Scientist: The target is ribosome-binding factor A from Clostridium botulinum: MAKYRAGRINEEVKKEVSNIIHNDIKDPRLSAMVSVTDVNVTKDLKYAKVYVSIFGNEKAKEESLQALKSSVGFIRKEVGRRVKLRNTPEVIIEVDNSIERGMHIDELLHSIKENESNDN

The starting minibinder is: HSPEEDEKKKRIIILASMKILEFVFKKFPELKEDLSVDEVKRELKEALEKAPLKEMEEVTKKFLKRKFKNYINAFNILLYLIMKVIEKVMNQ

This is the structural model for those sequences.
Amino acid sequence: MAKYRAGRINEEVKKEVSNIIHNDIKDPRLSAMVSVTDVNVTKDLKYAKVYVSIFGNEKAKEESLQALKSSVGFIRKEVGRRVKLRNTPEVIIEVDNSIERGMHIDELLHSIKENESNDN
Amino acid sequence: HSPEEDEKKKRIIILASMKILEFVFKKFPELKEDLSVDEVKRELKEALEKAPLKEMEEVTKKFLKRKFKNYINAFNILLYLIMKVIEKVMNQ
């Protein structure tokens, strides 16, 4: 069935990593809002690339990224407990900037305000 | 703070929130397993239309917590983006 597909492993790891990041990391430097946008586990199960979007001012974003990178050992341990993989992959944190690149709030607001002036 | 200006600001917040919902549903296709973007847009629009301008943040937070309780990553992005819209509109 679909249990052995790479996509199912990625989904299970993404679910558990998301829970760990939101509930179990107690590092006070993790002060910004974090979303896990994707997880890619390599075929040999050696690495789990965890893509995160971090939101906040630049200081909070940097501190939160360092907190996540410092926590990769803890995250790996918890993934190993929660997900039944043949080998527990090493966790690598990757920054995902695609949300900020894809949603330009100032441009969105400008476009809405222009349409309000011209049409109504 | 005139009533006309308040309603204009609310309309801007609502329209921007609708675009943000469309964007986030594209980024998280798993949402479609339980949620319809069109239904979520309608429900948020109705909730925001009924509320006074000063309650836009509270109403949005409450709606997102209830509707996206099982989708923490999408919830966090929606909250961030819509709160940023409200902040920018309210500071003008």
């Amino acid at each position: 069935m679909a249990k052995y597909r790479a996509g199912r492993i990625n989904e299970e790891v993404k679910k558990e990593v998301s829970n760990i990041i939101h509930n179990d990391i107690k590092d006070p430097r993790l002060s910004a809002m974090v979303s896990v946008t994707d997880v890619n586990v390599t075929k040999d199960l050696k690495y789990a690339k965890v893509y995160v979007s971090i939101f906040g001012n630049e200081k909070a974003k940097e501190e939160s990224l360092q907190a996540l990178k410092s926590s990769v050992g803890f995250i790996r341990k918890e993934v190993g407990r929660r997900v039944k993989l043949r080998n527990t992959p090493e966790v690598i944190i990757e920054v995902d900037n695609s949300i900020e690149r894809g949603m330009h709030i100032d441009e969105l607001l400008h476009s809405i305000k222009e349409n309000e002036s011209n049409d109504n | 703070h005139s009533p006309e200006e308040d309603e204009k600001k609310k309309r801007i917040i609502i329209l921007a929130s609708m675009k943000i919902l469309e964007f986030v549903f594209k980024k998280f296709p798993e949402l479609k397993e339980d949620l319809s973007v069109d239904e979520v847009k309608r429900e948020l629009k109705e909730a925001l239309e009924k509320a006074p301008l000063k309650e836009m943040e509270e109403v949005t937070k409450k709606f997102l917590k209830r509707k996206f309780k099982n989708y923490i990553n999408a919830f966090n992005i929606l909250l961030y983006l819509i709160m940023k819209v409200i902040e920018k509109v309210m500071n003008q």

Where do they meet?

Colleague: Mainly, binder helices 1 and 5 lie against the target's M33–T37 strand, nearby F55, and the helical stretch S98–E116. Target K14, S18 and H22 add another helical edge. All structures and mutation effects here are computed, not measured.

Scientist: What does K8R+I77V+K84E do?

Colleague: Binder K8 has no lasting contact, I77 touches target S35, F55 and I99, and K84 meets target I105. Predicted binding is stronger, so this becomes the parent sequence. V77 loses S35, E84 keeps I105, and R8 grazes target E116. No single mutation can take the credit.

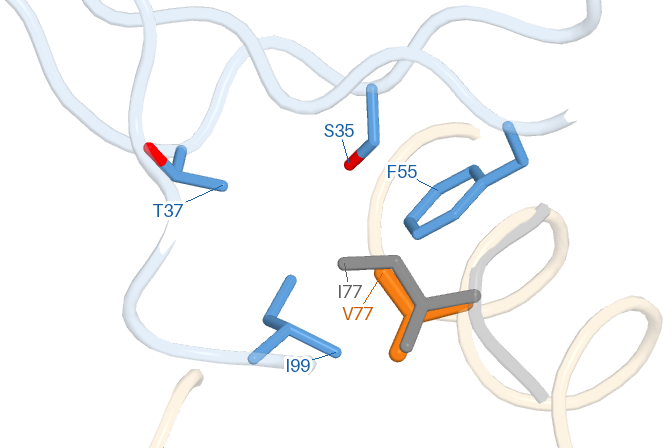
I77V near target S35, T37, F55 and I99, with the old side chain gray, the new orange and target residues blue. Only one of the repeated predictions is pictured each time, with dashes for its possible hydrogen bonds; some don't hold up in repeat predictions, and the text doesn't count them.

Scientist: And N73D?

Colleague: N73 hydrogen-bonds to target S18, S35 and V36. The mutant is a slightly better predicted binder and is carried forward. D73 keeps those bonds and adds one to target H22, plausibly because carboxylates accept hydrogen bonds well.

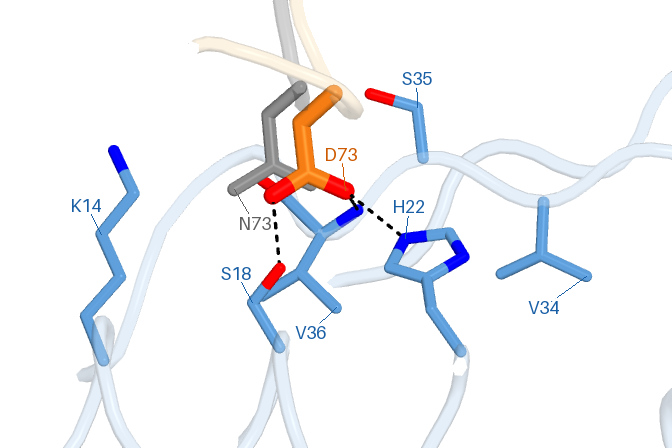
N73D with target K14, S18, H22 and V34–V36.

Scientist: What about L15K+K27L+V77I+I82M?

Colleague: L15 touches target I112, V77 meets target F55 and I99, and I82 has no partner. K27 contacts target T37 and I99 while bonding to D96 and S98. The mutant is predicted to bind more weakly and is dropped. K15 gains a salt bridge to target E116 as binder R8 loses its own, and I77 regains target S35. L27 keeps only I99, so lost polar bonds may contribute.

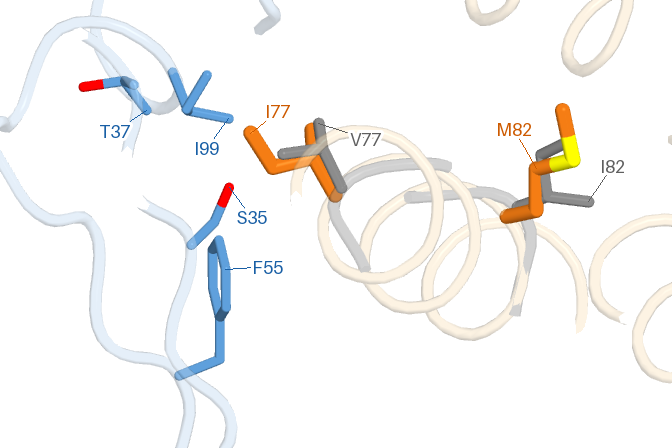
V77I+I82M with target S35, T37, F55 and I99.

Scientist: How does Y71H fare?

Colleague: Y71 sits in a loop without steady target contact. Predicted binding is about level, so the parent sequence stays. H71 finds no partner either.

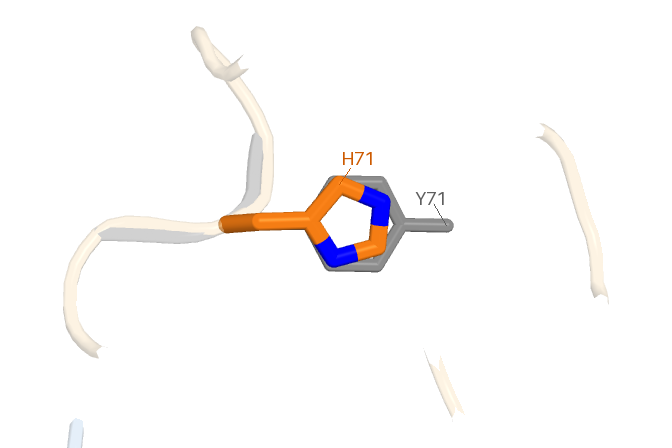
Y71H, with no target residue close enough to draw.

Scientist: And M56L?

Colleague: M56, in helix 4, lies off the interface. The mutation is expected neither to help nor hurt, and isn't kept. L56 also makes no contact, though binder R8 shifts partners elsewhere.

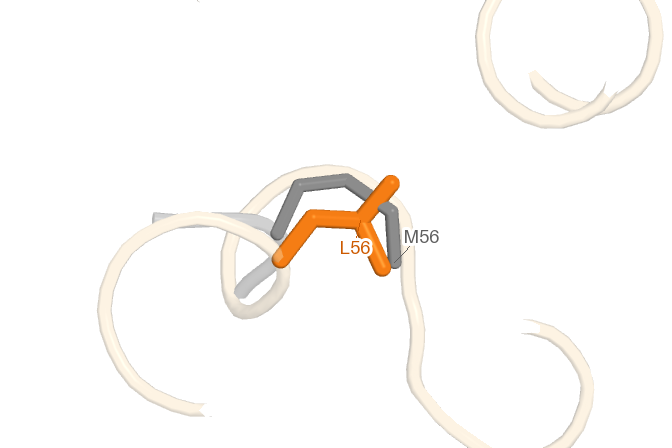
M56L, with no target residue in range.

Scientist: What happens with E55D+Y71H+V85A?

Colleague: Of these, only V85 touches the target, at I105. The mutant roughly ties with the parent sequence, which stays. A85 still reaches I105, suggesting a small side chain suffices there.

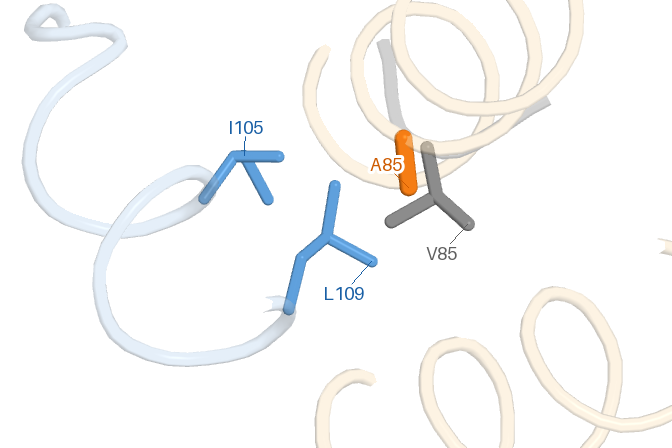
V85A with target I105 and L109.

Scientist: How about E4A+D73N+N76I+L79I?

Colleague: E4 has no partner, D73 makes the bonds just described, and L79 grazes target M33. N76 touches M33 and hydrogen-bonds to the target's V34 backbone. This mutant is slightly superior by the score and becomes the parent sequence. N73 gives up the H22 bond, while I76 nestles against target H22, M33, V34, S35 and F55. Broader nonpolar packing may outweigh the lost hydrogen bonds, although N76I isn't isolated.

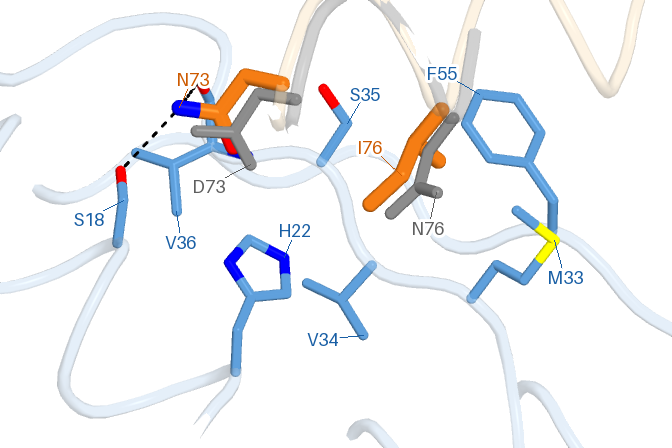
D73N+N76I with target S18, H22, M33–V36 and F55.

Scientist: And L15Y+A16M+Y80L+V85L?

Colleague: The old residues touch target I112, L108, F55 and I105, respectively. This is a poorer predicted binder and is set aside. M16 adds target I112, L80 adds M33 and L85 adds L109, but binder I12 loses target I112 and K113, and binder R11 loses its E116 salt bridge. Extra bulk may push neighbors off the target helix.

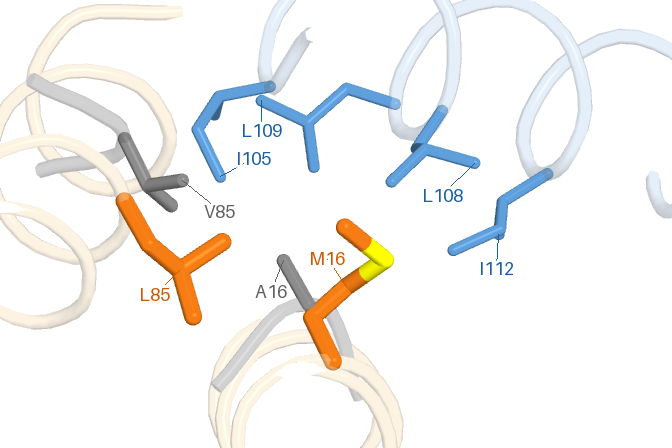
A16M+V85L with target I105, L108, L109 and I112.

Scientist: What does V85A do alone?

Colleague: V85 still rests against target I105. Predicted binding is slightly stronger, and the mutation is kept. A85 only brushes target I105 and L109, while binder I20 gains I105 and binder K88 loses it. Alanine may let the helices settle differently, a modest effect consistent with the earlier tie.

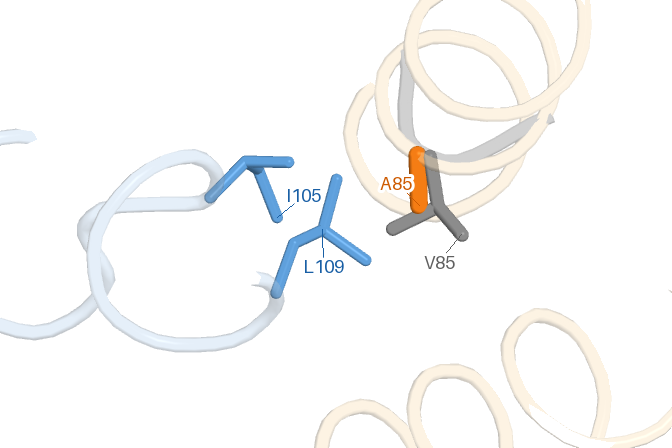
V85A beside target I105 and L109.

Scientist: And I79L?

Colleague: I79 has no persistent contact in this parent sequence. Predicted binding hardly changes, so isoleucine stays. L79 skims target M33 while binder Y80 loses it, perhaps an even trade.

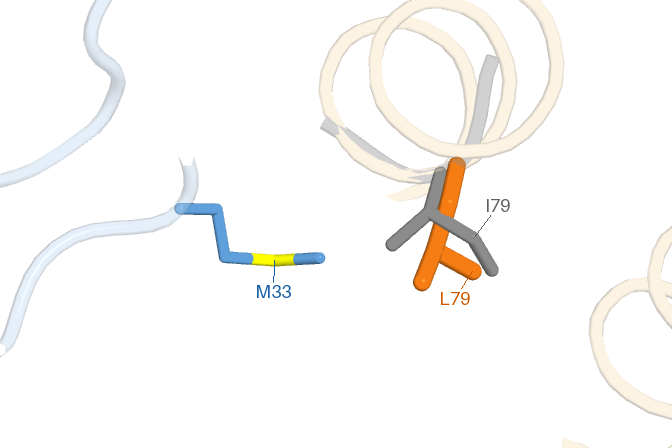
I79L with target M33.

Scientist: What about S2N+K27H+I76N?

Colleague: S2 has no partner, K27 bonds to target D96 and S98, and I76 covers the patch around target M33 and F55. Predicted binding is far weaker, and the parent sequence stands. H27 touches S98 and I99 but loses both bonds. N76 recovers the target V34 backbone bond but packs against M33 alone. Both losses probably matter, though their shares can't be separated.

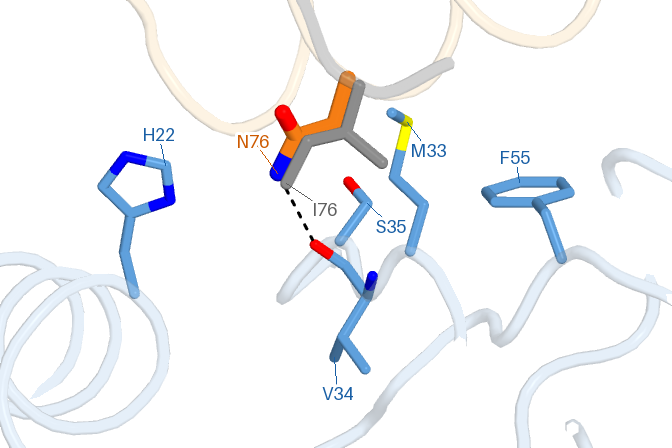
I76N with target H22, M33–S35 and F55.

Scientist: How does L15R+F23M+N73T+A85N fare?

Colleague: L15 touches target I112, and F23 covers target I99, G102 and M103. N73 bonds to target S18 and the strand, while A85 brushes target I105 and L109. The combination is expected to hurt greatly and is discarded. The binder can't be placed reliably, so contacts can't explain the result. Putting polar groups against nonpolar surface is one possible cause.

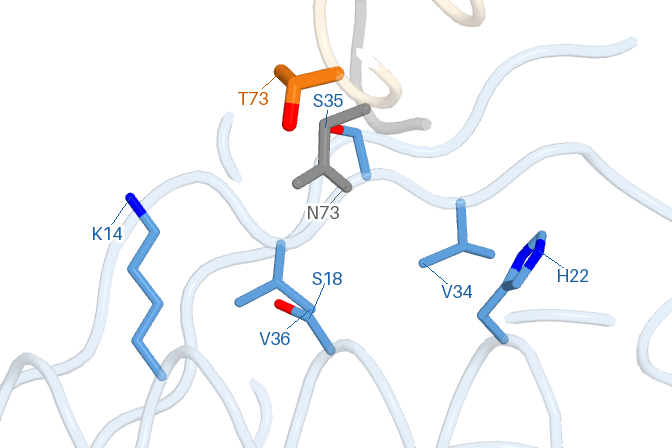
N73T with target K14, S18, H22 and V34–V36.

Scientist: And R8K+K19Y+E30F+R66K?

Colleague: R8 and E30 form salt bridges with target E116 and K14, K19 touches target L108, and R66 has no partner. Predicted binding is similar, so none is kept. Both bridges fade to glancing contacts, but Y19 adds target I112 and binder R11 pairs with target D119. Gains and losses may cancel.

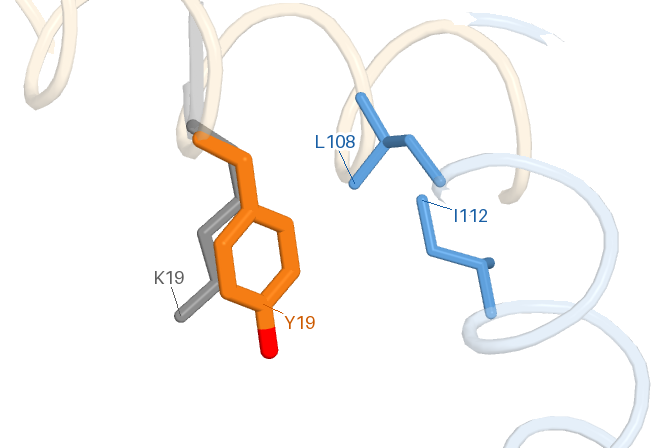
K19Y with target L108 and I112.

Scientist: What does I20W do?

Colleague: I20 sits against target M103, I105 and L108. The mutant is inferior by the score, so isoleucine remains. W20 trades I105 for target G102, which binder F23 loses, and binder I12 shifts from target I112 and K113 to L109. The large ring probably disturbs the fit of helix 1.

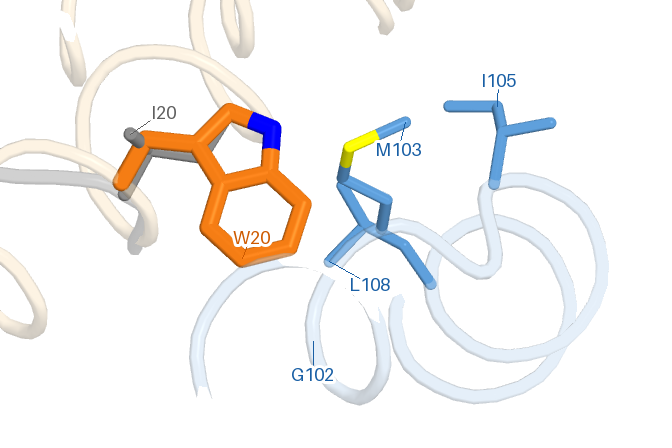
I20W with target G102, M103, I105 and L108.

Scientist: Which sequence ranks highest overall?

Colleague: The one carrying E4A+K8R+N76I+I77V+L79I+K84E+V85A, a far better predicted binder than the start, with a confidently modelled interface: HSPAEDERKKRIIILASMKILEFVFKKFPELKEDLSVDEVKRELKEALEKAPLKEMEEVTKKFLKRKFKNYINAFIVLIYLIMEAIEKVMNQ

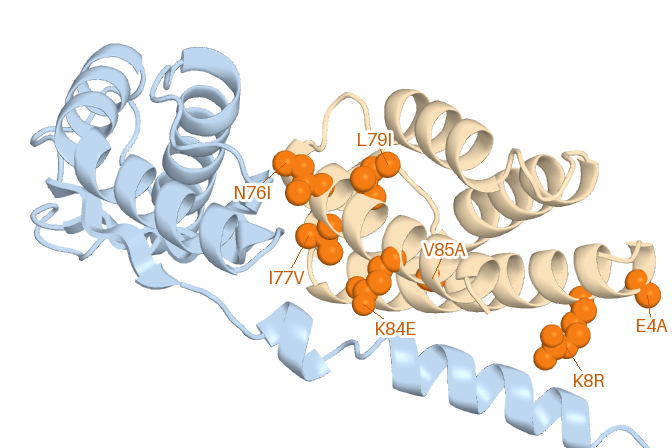
The whole final complex, target pale blue and binder pale orange, with side chains differing from the start as orange spheres.

Scientist: So what does this target want from a binder?

Colleague: The predictions favor a closely fitted nonpolar face with polar bonds at its edges. Binder I12, L15, A16, I20, F23, L81 and V89 line the target's I99–I112 stretch, with small A85 slightly preferred to valine. Binder I76, V77 and Y80 gather around target F55. Binder position 73 takes asparagine or aspartate to bond with target S18 and the strand, while lysine at 27 reaches target D96 and S98. Binder positions 56, 71 and 79 tolerate the substitutions tried.

The predictions disfavor tryptophan at binder position 20. From combined mutations, and so less certainly, they also argue against enlarging 16 and 85 together, replacing K27, or returning 76 to asparagine.